Side-chain replacements in a nanobody designed against a Vibrio AbiEi antitoxin

The target is a type IV toxin-antitoxin system AbiEi family antitoxin from Vibrio.

Target sequence, possibly a single domain: HQVTTYPPVDNWEDILLQPGDVWGGEVAATQLTKYNHPHEILLFSRHQPVKYSIGHKELPPLKVIKPFWRESLKIAKPALVLLTMAELLLSKDARNREVAYLINDKYGEFNTLPL

Starting nanobody, numbered sequentially rather than by an antibody scheme: QVQLQESGGGLVQAGGSLRLSCAASGNISDFKLMGWYRQAPGKERELVASINSRGRTDYADSVKGRFTISRDNAKNTVYLQMNSLKPEDTAVYYCAANEFLPLQSYERDPDAYDYWGQGTQVTVSS

Backbone model:
């Protein structure tokens, strides 16, 4: 719920994740669907970010949210995929909705709940 | 099918050097992450060094300043230059790679890597 914003990231791929960190939102989507060019850089973390190369001022900032799940929990891939889809669907971006549908098509066995 | 093949292991005296190489073959996308792990008898496999496709590196504390990881993206090859070797460095060394960066496992977690080599023995005698 609480978002902390840090300076723009030159390249999010260079950030070393710390224990319990989880990429979220559009970054997670790029790793699930090969969708390129995240417009937001979202990280779930209980840590302060390690030092990283600050990018051009027009690049997206690093947004950090404290995980809502227990620190000891390693999220199973189906749950991580569902979390990513939910994040994309909650955005007001029609393109993110299309990416969420693509994720559902690709990973439907892991994500589709029985009705 | 991707295959990783390590080379350059062997027996060396303490204080010596070895250079490990790992070549990837098969029908391959670019790897976002490559690395070296090692496993000594009775111990869990541990990260030695990793390198992303942009050249950003991470090292285990025990090897910082002595080992250098590098990669040649055109050849899909990763190297580990090991200097000032100690008996504690004795282990089987494994090459590892992934087409994607991990979403929740940080790079020191072996679960971050999808492809593994068969390993090469490095033995450091006193």

All structures and outcomes here are computed predictions, with no measured affinities behind them.

1. What happens with p.Leu103Phe, in the binder's CDR3 loop? Prediction: The variant ranks far worse than the starting design, which remains the current lead. Leu103 makes a backbone-to-backbone hydrogen bond with target Trp23 and nestles against the target's helical residues Ala28, Gln31, Leu32 and Leu80. With phenylalanine, no reliable binding arrangement emerges. Both side chains are hydrophobic, so the likely difficulty is fitting a broad, rigid ring into this space.

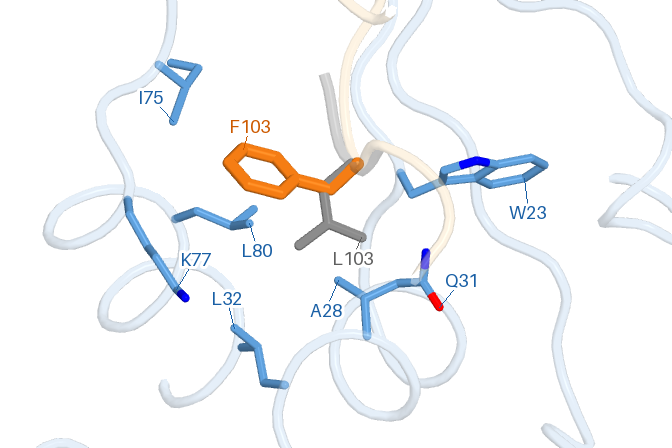
The p.Leu103Phe replacement beside target Trp23, Ala28, Gln31, Leu32 and Leu80, with the old side chain gray, the new one orange and target residues blue. Here and below, any dashes link polar atoms that lie close in one sampled model; the text counts only contacts that most of the models share.

2. How does p.Tyr106Phe, also in CDR3, compare with the current lead? Prediction: It is computed to be strongly unfavorable. Binder Tyr106 has no consistent contact with the target, yet removing its hydroxyl leaves the nanobody without a dependable placement. The contacts do not explain this result, although the position may prefer a side chain with a polar end.

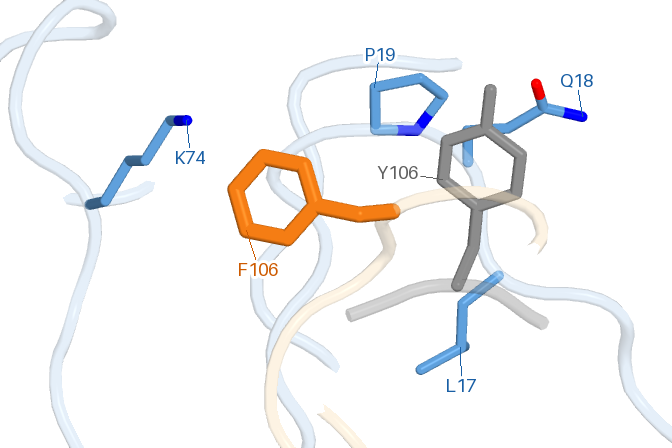
The p.Tyr106Phe replacement with target Leu17, Gln18, Pro19 and Lys74.

3. What does p.Leu101Pro do in CDR3? Prediction: Modelled affinity decreases sharply, and leucine stays. Binder Leu101 rests against target Trp12 and Glu13 while its backbone hydrogen-bonds to target Gln31. The proline variant cannot be positioned with confidence. Proline lacks a backbone amide hydrogen and restricts the chain's shape, so it may disturb both the hydrogen bond and the packing.

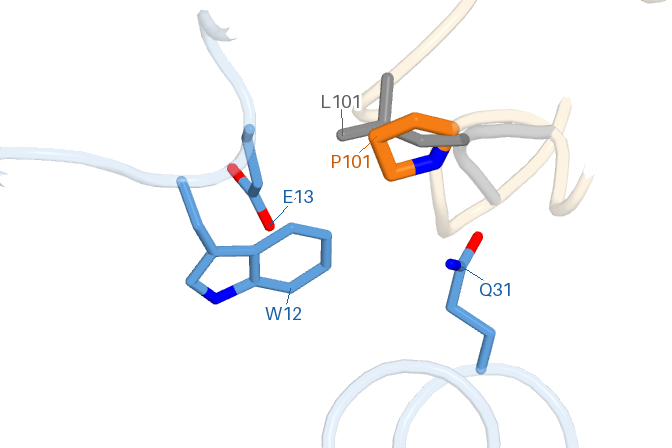
The p.Leu101Pro replacement near target Trp12, Glu13 and Gln31.

4. Where does p.Arg54Tyr, in CDR2, rank? Prediction: It ranks worse than the current lead. Binder Arg54 forms salt bridges with target Asp10 and Asp14 and touches Asn11. Tyrosine instead hydrogen-bonds to target Asp14 and the Glu13 backbone, while binder Asn52 loses its bonds to those same partners. Binder Lys32 also stops packing against Glu13. A new salt bridge from binder Asp114 to target Lys34 apparently cannot compensate, which suggests that this acidic patch prefers a positive partner.

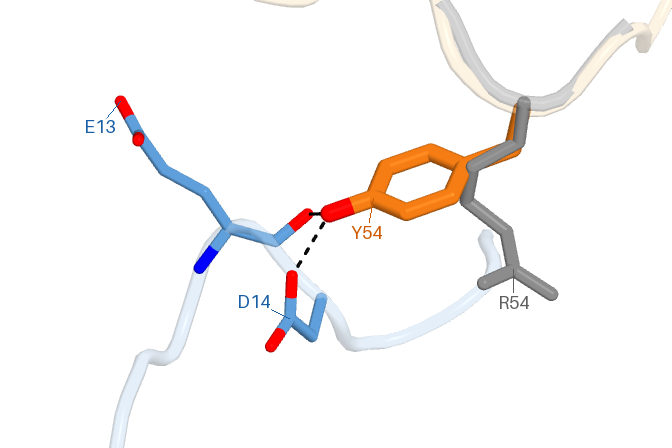
The p.Arg54Tyr replacement with target Glu13 and Asp14, the old binder superimposed on the new pose.

5. What follows from p.Tyr106Arg in CDR3? Prediction: Computed affinity increases, and this variant becomes the current lead. Where tyrosine has no settled partner, binder Arg106 lies along target loop residues Leu17, Gln18 and Pro19. Binder Gln104 also gains contact with target Lys74, although binder Asp109 loses its salt bridge to that lysine and binder Lys32 loses its packing against target Glu13. Arginine forms no salt bridge here, so the benefit plausibly comes from its long, flexible reach.

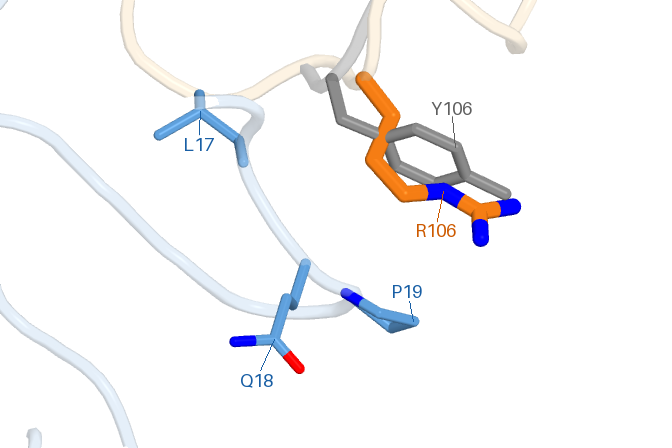
The p.Tyr106Arg replacement alongside target Leu17, Gln18 and Pro19.

6. With Arg106 carried forward, what is the effect of p.Asp58Asn in CDR2? Prediction: The replacement is computed to be unfavorable and is not kept. Binder Asp58 touches target Leu16, whereas asparagine holds no lasting contact. The two side chains are similar in size, and leucine offers no charge to pair with, so aspartate's charge may act indirectly by positioning this part of the binder.

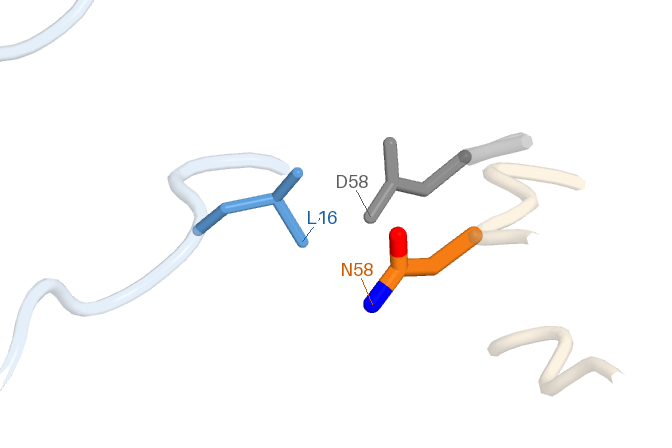
The p.Asp58Asn replacement next to target Leu16.

7. How does the design respond to p.Leu103Asp in CDR3? Prediction: There is a large decrease in expected affinity. In the current lead, Leu103 keeps its backbone bond to target Trp23 and packs among Trp23, Ala28, Gln31 and Leu80. Aspartate yields no trustworthy model of the complex. Burying a carboxylate in this largely nonpolar site would probably strip away its water without supplying a compensating partner.

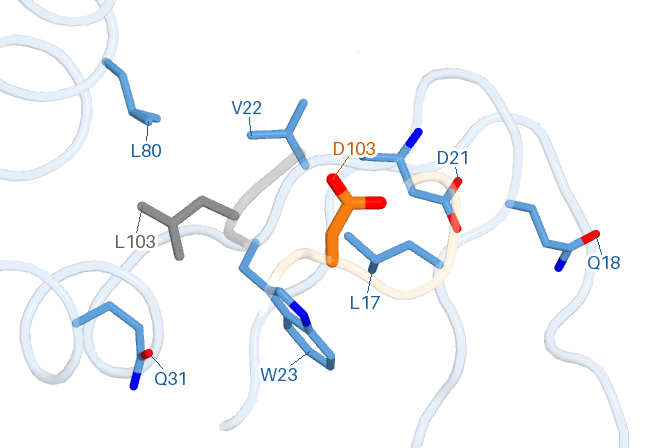
The p.Leu103Asp variant overlaid on the earlier design's pose, with target Trp23, Gln31 and Leu80.

8. What about p.Leu103Val at the same position? Prediction: The ranking is essentially unchanged, and the current lead keeps leucine. Binder Val103 preserves the backbone bond to target Trp23 and touches the same residues, Trp23, Ala28, Gln31 and Leu80. A smaller branched hydrocarbon therefore seems sufficient for the site, without offering any advantage.

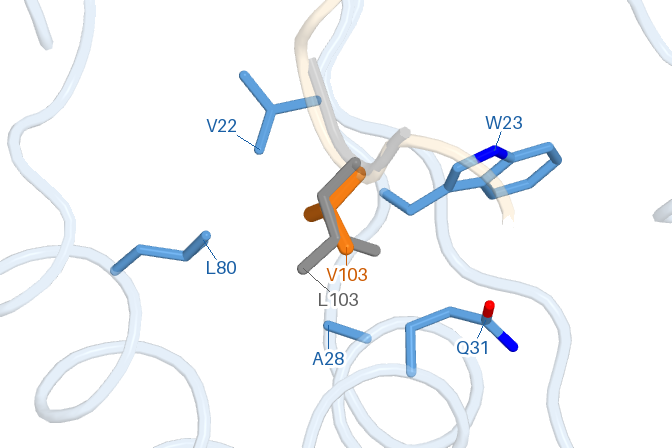
The p.Leu103Val replacement among target Val22, Trp23, Ala28, Gln31 and Leu80.

9. How does p.Lys32Trp, in CDR1, fare? Prediction: It ranks far worse, so lysine is retained. Binder Lys32 forms a salt bridge with Glu13, on a target helix, and the tryptophan variant has no well-defined docking position. A neutral indole cannot reproduce the charge pair, and its bulk may add a clash. This variant alone does not separate those two explanations.

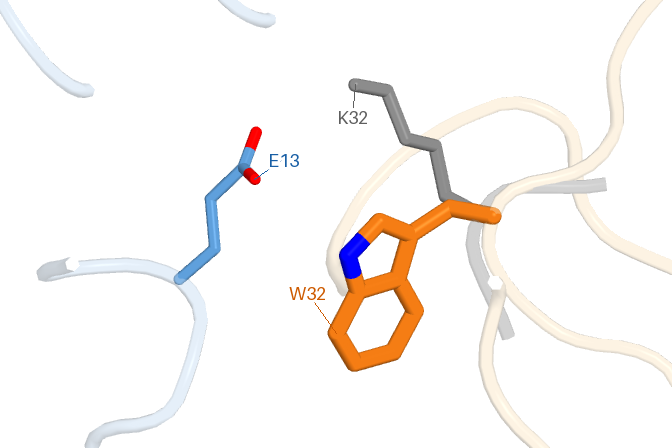
The p.Lys32Trp replacement beside target Glu13.

10. What is expected of p.Arg54Val in CDR2? Prediction: Modelled affinity decreases steeply. In the current lead, Arg54 hydrogen-bonds to target Asn11, leans against Asn11 and Glu13, and forms a salt bridge with Asp14. With valine, the binding geometry is uncertain. Valine has neither arginine's charge nor the reach and hydrogen bonding that tyrosine retains, which may explain why its penalty is heavier.

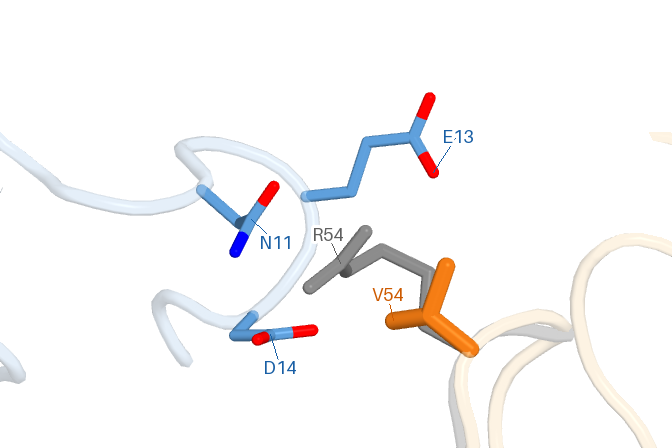
The p.Arg54Val variant overlaid on the earlier design's pose, with target Asn11, Glu13 and Asp14.

11. What does p.Arg56Trp, nearby in CDR2, bring? Prediction: This replacement is computed to be highly unfavorable. Binder Arg56 hydrogen-bonds to the backbone of target Glu13 and Asp14 and lies against Asp14 and Leu16. No convincing complex is obtained with tryptophan. Arginine carries several hydrogen-bond donors on a flexible stalk, an arrangement that a stiff indole with a single donor probably cannot imitate.

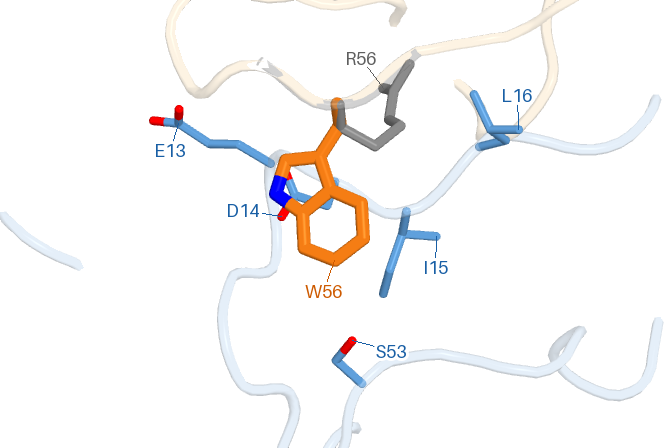
The p.Arg56Trp variant overlaid on the earlier design's pose, with target Glu13, Asp14, Ile15 and Leu16.

12. Where does p.Leu103Thr, in CDR3, stand against the current lead? Prediction: It ranks worse. Binder Thr103 keeps the backbone bond to target Trp23 and still touches Gln31 and Leu80, but no longer packs against Trp23 or Ala28. Neighboring contacts shift too: binder Arg106 leaves target Leu17, Gln18 and Pro19, while binder Ser105 meets Leu17 and Pro19 and hydrogen-bonds to the Gly20 backbone. Threonine resembles valine in shape, so its polar hydroxyl is the likely liability.

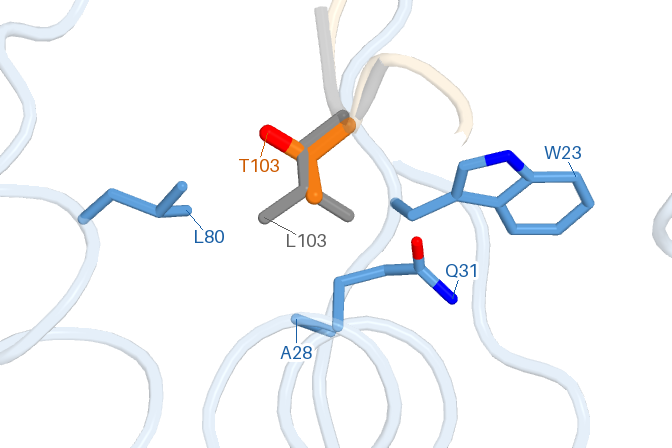
The p.Leu103Thr replacement among target Trp23, Ala28, Gln31 and Leu80.

13. What happens with p.Leu103Ile at that position? Prediction: Expected affinity increases, and the variant, carrying both Ile103 and Arg106, becomes the current lead. Isoleucine keeps the backbone bond to target Trp23 and the packing with Trp23, Ala28, Gln31 and Leu80. It also reaches target Leu32, which leucine touches in the starting design but not in the preceding lead. Since the two residues are isomers, the gain probably reflects a branching pattern that fits the site more closely.

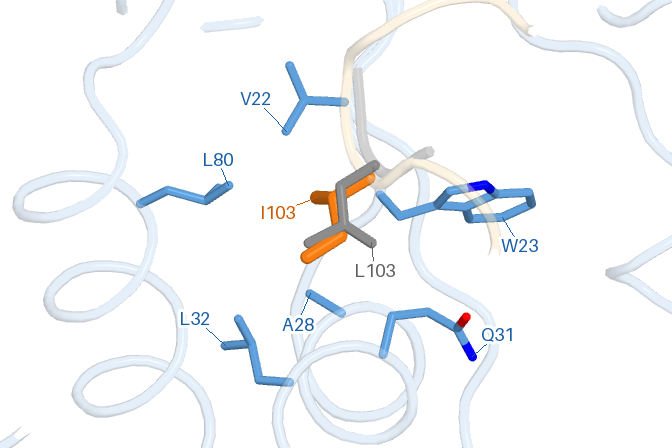
The p.Leu103Ile replacement among target Trp23, Ala28, Gln31, Leu32 and Leu80.

14. How does p.Ser105Asn, in CDR3, affect this lead? Prediction: The variant ranks far worse, and serine stays. Binder Ser105 now hydrogen-bonds to target Lys74, while the asparagine variant settles into no credible bound arrangement. Asparagine can also form hydrogen bonds, so polarity alone seems insufficient. Its larger amide may crowd the nearby target loops or miss the geometry available to a small hydroxyl.

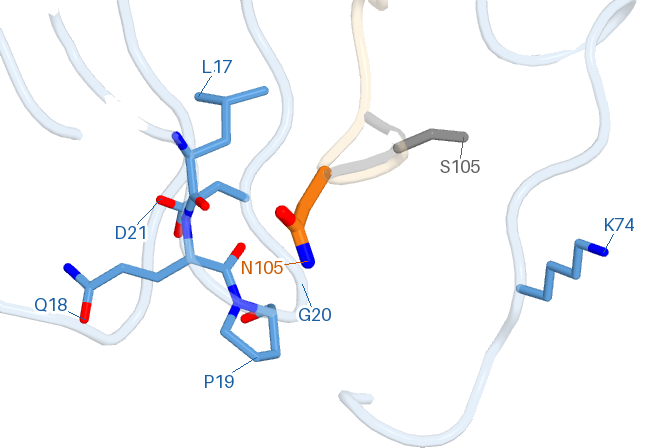
The p.Ser105Asn replacement with target Leu17 through Asp21 and Lys74.

15. What results from p.Gln104Leu, the adjacent CDR3 position? Prediction: Computed affinity decreases greatly. Binder Gln104 fits against target Val22, Lys74 and Ile75 and hydrogen-bonds to the Ile75 backbone. With leucine, the nanobody's placement is unresolved. Leucine might suit the nonpolar neighbors, but its side chain cannot hydrogen-bond, suggesting that the glutamine amide helps anchor the loop.

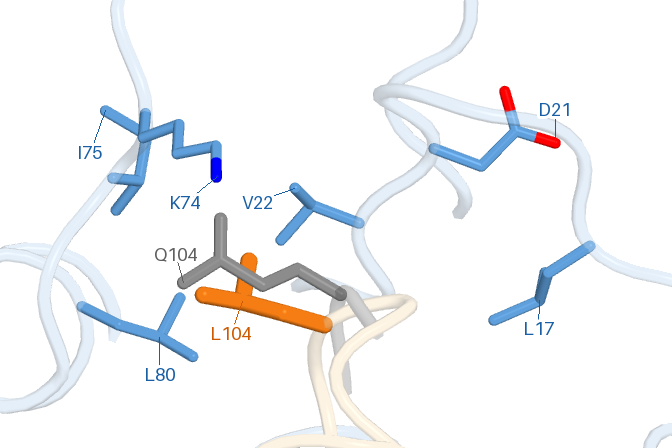
The p.Gln104Leu replacement near target Val22, Lys74 and Ile75.

16. What is the effect of p.Glu99Gln, near the start of CDR3? Prediction: It is computed to be very unfavorable, leaving the current lead unchanged. Binder Glu99 forms a salt bridge with target Lys34, whereas glutamine finds no stable partner. Further along the loop, binder Gln104 and Ser105 lose their contacts with target Lys74, binder Arg106 trades target Leu17 for Lys74, and Ser105 picks up Leu17. Because glutamine is nearly the same size as glutamate, the missing charge is the probable cause, perhaps compounded by this rearrangement.

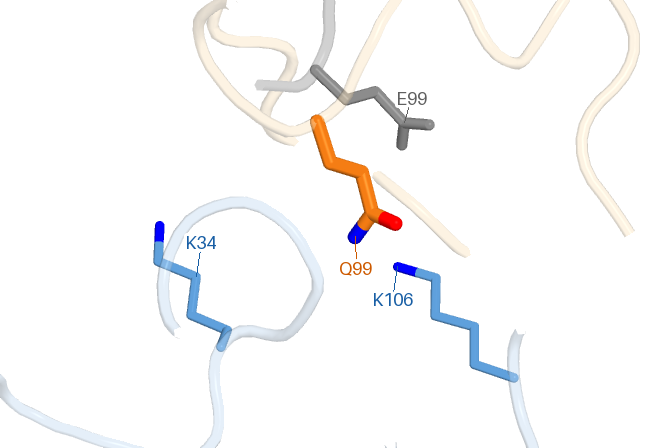
The p.Glu99Gln replacement with target Lys34 and Lys106.

The best design overall is p.Leu103Ile + p.Tyr106Arg. It ranks far better than the starting nanobody, and its interface is predicted with moderate confidence.

Final sequence: QVQLQESGGGLVQAGGSLRLSCAASGNISDFKLMGWYRQAPGKERELVASINSRGRTDYADSVKGRFTISRDNAKNTVYLQMNSLKPEDTAVYYCAANEFLPIQSRERDPDAYDYWGQGTQVTVSS

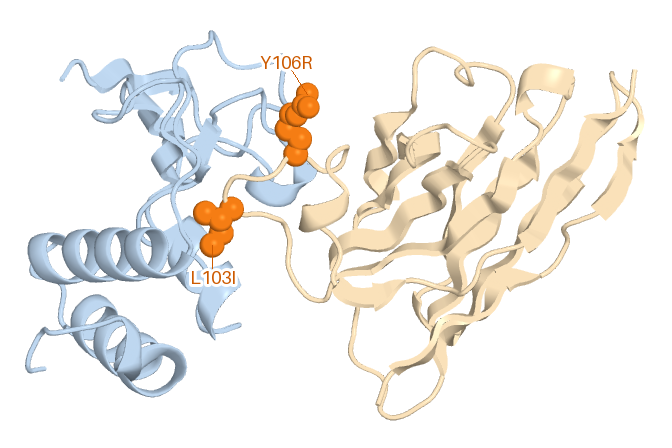
The whole final complex, with the target pale blue, the binder pale orange and the side chains of p.Leu103Ile + p.Tyr106Arg as orange spheres.

The predictions favor a binder that brings a branched aliphatic side chain to the site formed by target Trp23, Ala28, Gln31, Leu32 and Leu80, while pairing its backbone with Trp23. At binder position 103, isoleucine ranks best, with leucine and valine acceptable. Around it, the preferred CDR3 keeps Leu101 against target Trp12 and Glu13, the Gln104 amide at the target Ile75 backbone, and a small Ser105 by target Lys74. A long, polar-tipped Arg106 adds contact with the target loop from Leu17 to Pro19.

They also favor complementary charges. Binder Lys32, Arg54 and Arg56 offer positive charge and hydrogen-bond donors around target Glu13 and Asp14, while binder Glu99 pairs with target Lys34. Binder Asp58, beside target Leu16, is preferred over its neutral amide. Binder Asn52, Phe100 and Asp111 also make contacts, but their preferences are untested.

On this computed evidence, the binder should avoid an aromatic, polar or acidic residue at 103, proline at 101, leucine at 104, asparagine at 105 and phenylalanine at 106. It should also avoid giving up the charges at 32, 54, 56, 58 and 99, where every neutral replacement tried lowers predicted affinity.